Student: The target is a Rieske domain-containing protein from Porphyromonas: MRRWVSLFVLLFALFSCGEQGVELEVEHPLRRLPIALRVSLDHEGRVLLEPYSYMLYERPLYHGERLGYMGVVVVHGVGEQYAAYDLACPYCWPTEAAVVPSLNSAKGVVIAECAECHTVYDLALGLAHPVAGPGSYPLLEYRAYRRGSQLWIE

The starting design is a 64-residue minibinder: SLDEKLEFYEKILIFLIKIAKKIRRKIKKKNTKKYLEAYEKVYKIQLKIFLEFMELYNIRKALA

Co-folded model of the target and the binder:
């Protein structure tokens, strides 16, 4: 009960912001590329059935697969939501630097860190947005849909 | 019960993700300091709740 009250107070504070600022349009440094990936959750993607798991797709395995700039990480997020992100670090772009996903065992959180600039992205909670380091853009996001035993990434 | 607690935490996390998505859309359009600060506040709450959720999740997993 008391935690709900604190949650409502926080939400109210978020809506109470009223000051105008200088407005800038900011575009993501990477343009979206065509992507085509299907994952069988019964076979090669069985690990993705576990909440807060991830899988890497760094190279095409089947003819016709397209994996964006530097490959894709697929994440099983909160509430049976699946997400897919390009591994290319937006801060380093156009220098090709792939982020490295891992489970942060001290915090139990799926993160990805760029070895070049050390920007850290939160994959499971933060919509692949930077949480540490110099970067200010999230990883490029692809659409991920579960259809029965398959996960479609487009 | 443990299952009820897990369901409760998961519902809160889903709600917070919806809020974070709304703030992220505003950041993409207007990368202002106030929206970045709001996003960080929501993220800190998400992380705290998620760590509590994962502790209970791992307990249930061990009991299965």
């Amino acid at each position: 009960m008391r935690r709900w009250v604190s949650l409502f107070v926080l939400l109210f504070a978020l809506f109470s912001c009223g000051e105008q600022g200088v407005e800038l349009e900011v575009e993501h440094p990477l343009r979206r590329l065509p992507i085509a990936l299907r994952v069988s959750l019964d076979h090669e993607g069985r690990v993705l059935l576990e909440p807060y798991s991830y899988m890497l797709y760094e190279r095409p395995l089947y003819h016709g697969e397209r994996l964006g700039y530097m490959g894709v990480v697929v994440v099983h997020g909160v509430g049976e939501q699946y997400a897919a992100y390009d591994l290319a670090c937006p801060y380093c772009w156009p220098t090709e630097a792939a982020v490295v996903p891992s489970l942060n065992s001290a915090k139990g959180v799926v993160i990805a860190e760029c070895a070049e600039c050390h920007t850290v992205y939160d994959l499971a909670l933060g919509l692949a947005h930077p949480v540490a380091g110099p970067g200010s853009y999230p990883l490029l996001e692809y659409r991920a849909y579960r259809r029965g035993s398959q996960l479609w990434i487009e | 019960s443990l299952d009820e607690k897990l369901e409760f935490y998961e519902k809160i996390l889903i709600f917070l993700i919806k809020i974070a998505k709304k703030i992220r859309r505003k950041i993409k359009k207007k990368n202002t300091k106030k929206y970045l600060e709001a996003y960080e506040k929501v993220y800190k709450i998400q992380l705290k709740i998620f760590l509590e959720f994962m502790e209970l999740y791992n307990i249930r997993k061990a009991l299965a």

Where does it sit?

Tutor: Its two helices cover a largely hydrophobic surface that includes target Tyr52, Val78, Val109 and the loop from Leu125 to Val131. Every structure and binding outcome here is computed, and none is measured.

Student: Binder Ile12 grazes target Trp4 and Leu7, while binder Lys29 has no stable partner. How do I12V and K29Q alter the interaction?

Tutor: They leave the predicted interaction essentially unaltered. Val12 makes no lasting contact and Gln29 only brushes target Leu24, so both seem peripheral. The start remains the current lead.

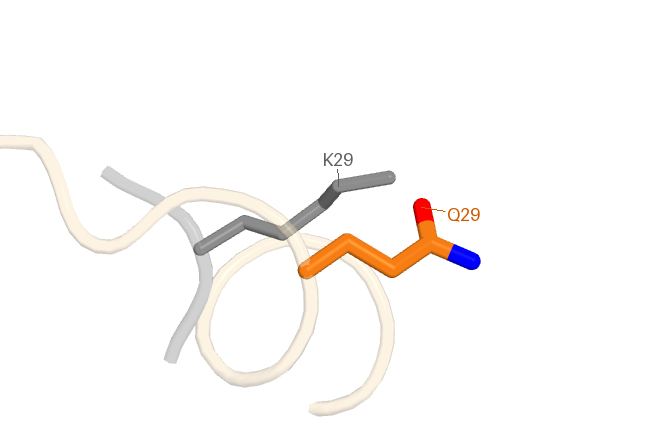
K29Q is shown with the old side chain gray and the new one orange; target residues, blue elsewhere, are too distant to draw. In every panel, a dashed line is a polar contact in that particular model; a bond that most other predictions lack is treated as absent in the text.

Student: Binder Tyr57 rests on target Pro51. Is Y57F worth synthesizing for tighter binding?

Tutor: Probably not; predicted binding looks unchanged. Phe57 keeps that contact, suggesting the hydroxyl adds little in this candidate.

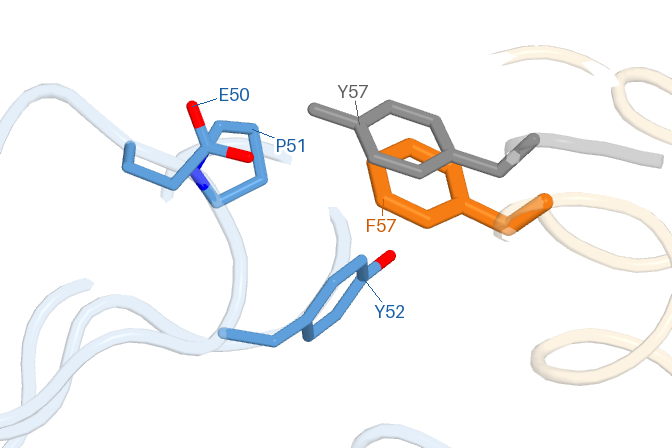
Y57F is shown with target Glu50, Pro51 and Tyr52.

Student: Binder Phe50 touches target Tyr52, Val109 and Leu125. Is F50L likely to gain or lose affinity?

Tutor: Likely neither; computed affinity holds. Leu50 loses target Tyr52 but keeps the other two, and binder Ile17 and Gln46 settle against target Leu125, perhaps compensating. The swap is not kept.

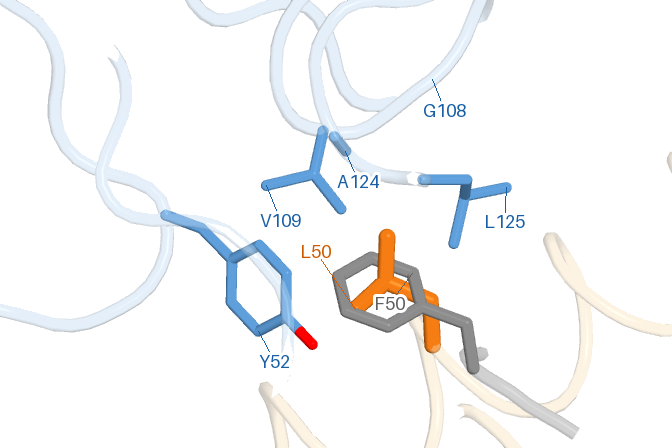
F50L is shown with target Tyr52, Val109 and Leu125.

Student: Binder Phe8 leans on target Trp4, and binder Phe15 has no regular contact. What do F8L and F15L do to the interaction?

Tutor: The modelled interaction stays about the same. Neither leucine engages the target, so the ring contact at binder position 8 appears dispensable.

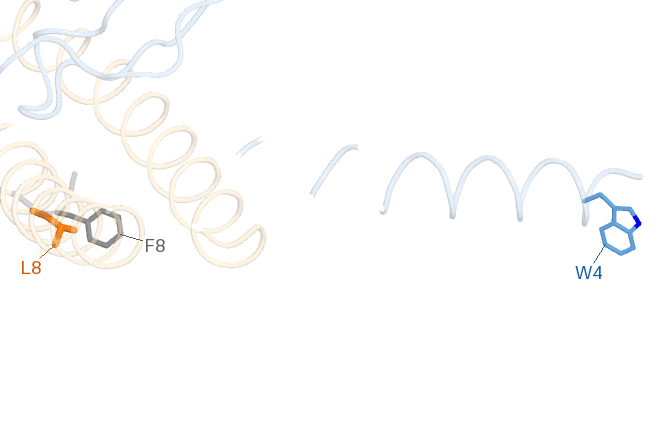
F8L is shown with target Trp4.

Student: Binder Leu47 only skims target Val109 and Leu125. Is L47Y worth making?

Tutor: Yes, likely worth it: predicted binding is far better, and this becomes the current lead. Tyr47 lies against target Leu125 and Val131 and hydrogen-bonds to the backbone of target Val109. Binder Glu40 also gains a hydrogen bond to target His129. The larger ring probably fills space that leucine leaves open.

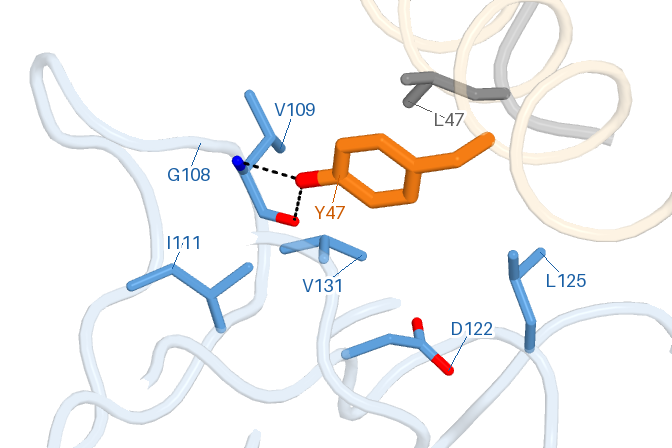
L47Y is shown with target Val109, Ile111, Asp122, Leu125 and Val131.

Student: Binder Arg24 lies along target Leu127 and hydrogen-bonds to its backbone. Would R24W gain or lose affinity?

Tutor: It is predicted to lose affinity, so arginine stays. Trp24 reaches target Val26 and Pro138, but the backbone bond disappears, as do the hydrogen bonds from binder Glu40 and Tyr47. Added hydrophobic contact apparently cannot repay those losses.

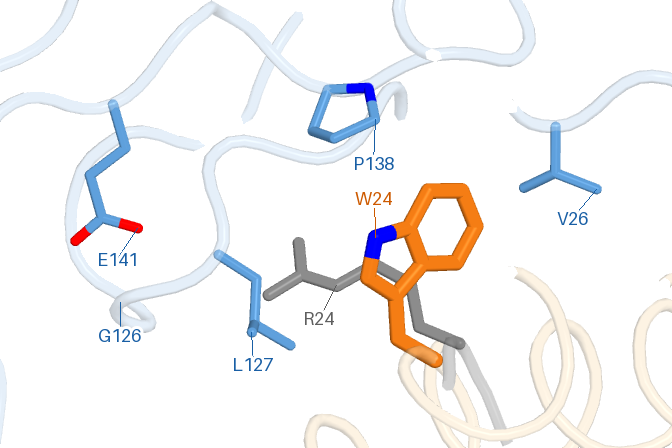
R24W is shown with target Val26, Leu127 and Pro138.

Student: Binder Asn31, in the loop, has no stable partner. Binder Tyr43 sits among target Leu125, Leu127 and Val131, hydrogen-bonding to target Asp122 and the His129 backbone. How do N31P and Y43F alter the interaction?

Tutor: The predicted interaction is enhanced, and both swaps join the current lead. Pro31 nestles against target Leu24 and Val26, with a backbone-to-backbone hydrogen bond to the former. Phe43 gives up the hydrogen bonds but keeps most neighbours. Proline may steady the loop, and phenylalanine may suit its greasy surroundings, but neither can be credited alone. Binder Tyr47 loses its backbone bond, which therefore seems optional.

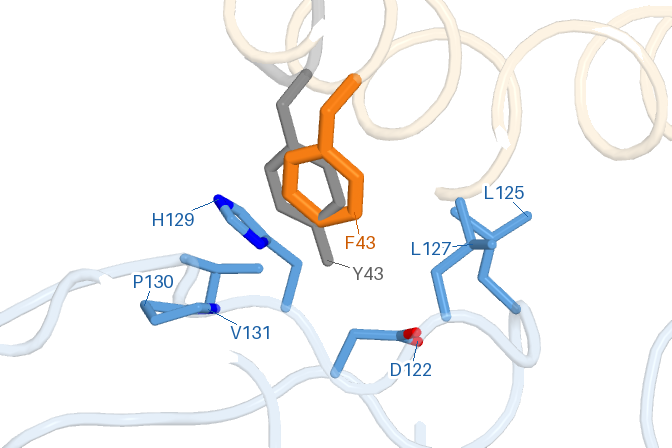
Y43F is shown with target Asp122, Leu125, Leu127, His129 and Val131.

Student: Binder Pro31 now meets target Leu24 and Val26, and binder Lys41 touches target Leu14. Is P31W with K41L worth synthesizing?

Tutor: No, it is expected to bind worse. Trp31 keeps the backbone bond and adds one to target Val26, but no longer rests against target Leu24, and Leu41 loses contact. Lost packing or a looser loop could be responsible.

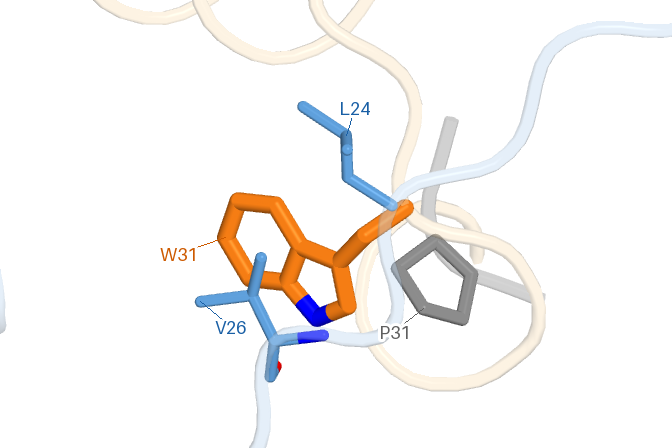
P31W is shown with target Leu24 and Val26.

Student: Binder Lys33 contacts target Gln20, and binder Met54 contacts target Tyr52 and Val109. Do K33L and M54L raise or lower affinity?

Tutor: Predicted affinity falls sharply. Leu33 only grazes the target around Gln20, while Leu54 keeps both partners. Other contacts go, including binder Ile17 with target Val78 and binder Phe43 with target Leu125. Branched leucine may fit less well than flexible methionine, though either swap could be the cause.

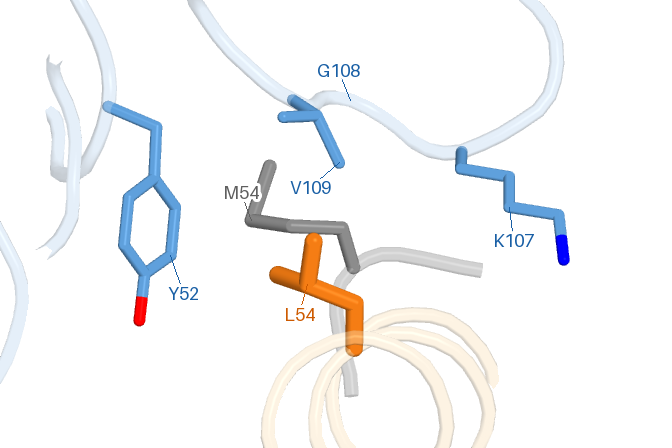
M54L is shown with target Tyr52, Lys107, Gly108 and Val109.

Student: In the current lead, binder Phe50 touches target Tyr52, Val78, Val109, Ala124 and Leu125. How does F50L affect the interaction here?

Tutor: The computed interaction is again about the same, and Phe50 stays. Leucine loses target Tyr52 and Val78, but a new salt bridge between binder Glu55 and target Lys107 may help offset that.

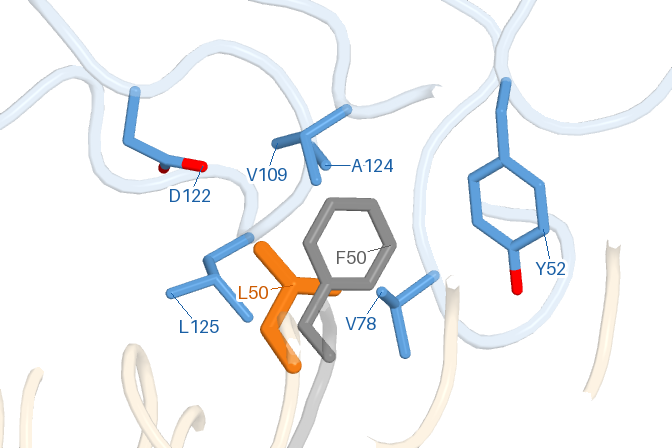
F50L is shown with target Tyr52, Val78, Val109, Ala124 and Leu125.

Student: Binder Phe8 still meets target Trp4, and binder Phe15 remains unengaged. Are F8S and F15W worth making?

Tutor: Probably not; modelled binding looks unchanged. Neither new residue holds a contact, further suggesting that target Trp4 matters little.

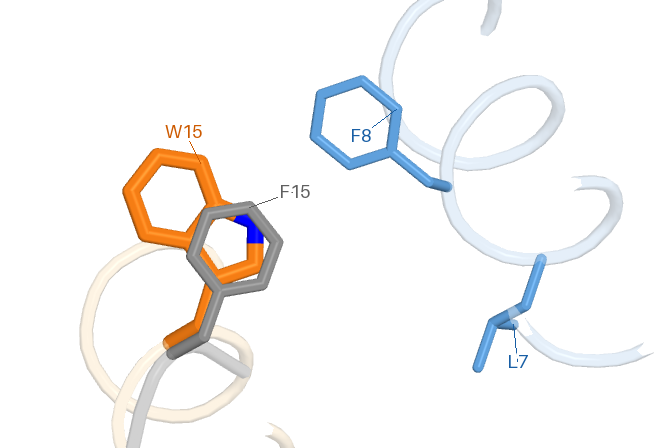
F15W is shown with target Leu7 and Phe8.

Student: Binder Lys26 has no lasting contact, and binder Ala38 brushes target Leu14. Would K26V with A38F gain or lose affinity?

Tutor: Likely neither; predicted affinity holds, so the current lead stands. The pose shifts, but neither Val26 nor Phe38 of the binder finds a partner, so their hydrophobic surface seems unused.

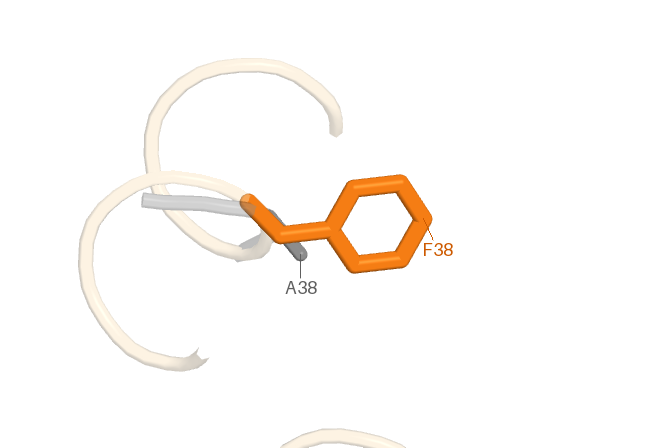
A38F is shown with the old binder laid onto the new pose and no target residue near enough to draw.

Student: Binder Leu13 lightly touches target Val78 and Leu125, part of the patch under binder Phe50. How do L13E and F50W alter the interaction?

Tutor: The predicted interaction is greatly diminished. No reliable bound arrangement emerges, so contacts cannot explain it. A charge beside hydrophobic residues, an oversized ring, or both could be responsible.

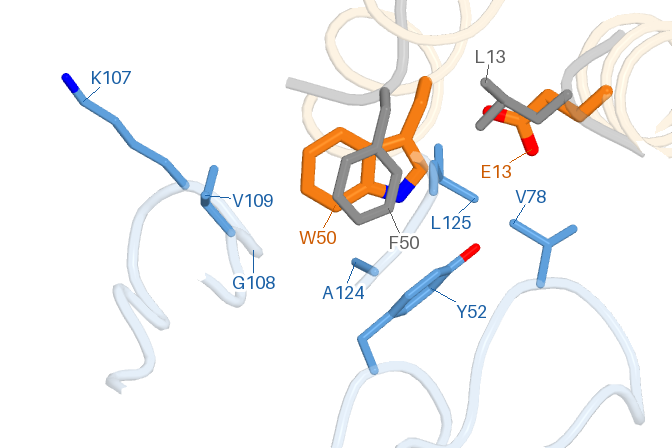
F50W and L13E are shown with target Tyr52, Val78, Val109 and Leu125.

Student: Binder Ala20 and Phe43 both touch target Leu127, and the ring also meets target Leu125, His129 and Val131. Is A20L with F43Y worth synthesizing?

Tutor: No, it is predicted to bind far worse. Tyr43 regains its hydrogen bond to target Asp122, but Leu20 makes only glancing contact, the binder shifts, and its Arg24 loses the backbone bond. Since earlier leads accommodate Tyr43, crowding at position 20 is plausible, though not isolated.

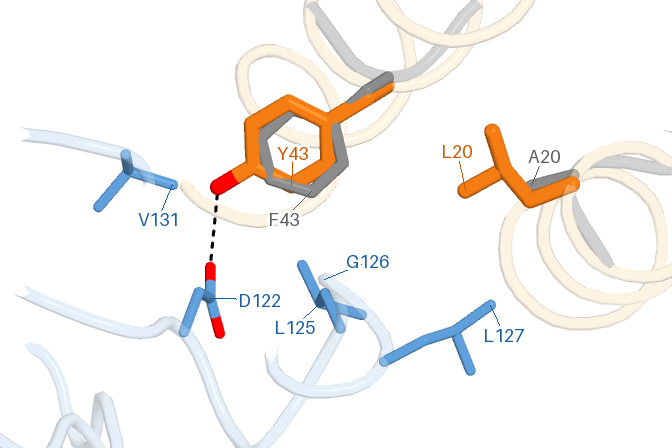
F43Y and A20L are shown with target Asp122, Leu127 and Val131, the old binder laid onto the new pose.

Student: Binder Tyr39 rests on target His129, and binder Gln46 on target Leu125. Are Y39F and Q46A likely to gain or lose affinity?

Tutor: They are predicted to gain affinity, and both join the current lead. Phe39 keeps its partner, Ala46 only skims target Leu125, and binder Tyr47 regains contact with that leucine. Removing polar groups may make this surface cheaper to bury, but the swaps' shares cannot be separated.

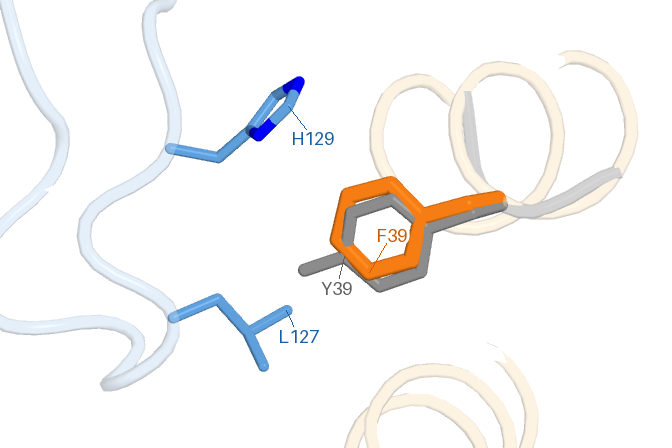
Y39F is shown with target Leu127 and His129.

Student: Binder Phe15 now touches target Leu11, and binder Val42 grazes target Leu14. What do F15M and V42Y do to the interaction?

Tutor: The modelled interaction is much diminished. Met15 loses contact, Tyr42 reaches target Leu127 and His129, and the pose moves, separating binder Pro31 and Leu36 from target Val26. The bulky tyrosine may displace the binder, though F15M could contribute.

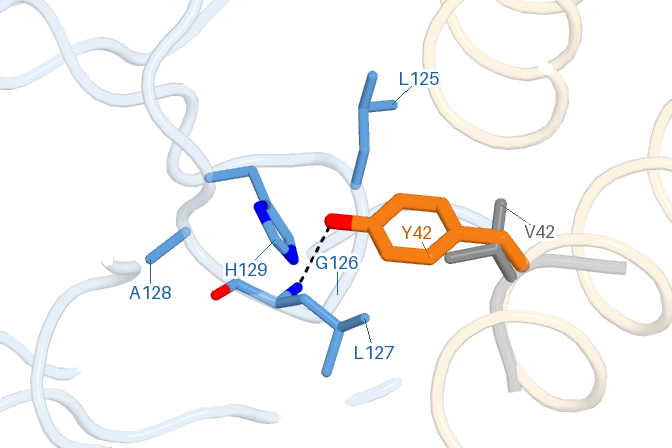
V42Y is shown with target Leu125 through His129, the old binder laid onto the new pose.

Student: Which candidate is best overall?

Tutor: The one carrying N31P, Y39F, Y43F, Q46A and L47Y. Its modelled interface is confident, and it is predicted to bind far better than the start: SLDEKLEFYEKILIFLIKIAKKIRRKIKKKPTKKYLEAFEKVFKIAYKIFLEFMELYNIRKALA

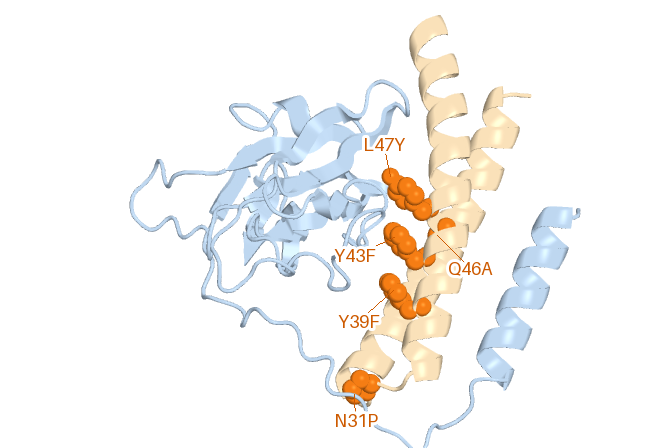
The final complex is shown with the target pale blue, the binder pale orange and side chains that differ from the start as orange spheres.

Student: What does this target want from a binder?

Tutor: The predictions favor aromatic cover over the target's Leu125 to Val131 loop. Binder Tyr47 has the clearest support, while Phe43 with Pro31, and Phe39 with Ala46, help as pairs. Binder Phe50 and Met54 provide hydrophobic cover for target Tyr52 and Val109, with leucine tolerated at 50. Binder Arg24, bonded to the target backbone, is preferred over tryptophan.

The swaps tried at binder positions 8, 12, 26, 29, 38 and 57 make little predicted difference. The predictions disfavor candidates with extra bulk at binder positions 20, 31, 42 or 50, a negative charge at 13, or leucines at 33 and 54, although each of those warnings comes from paired swaps.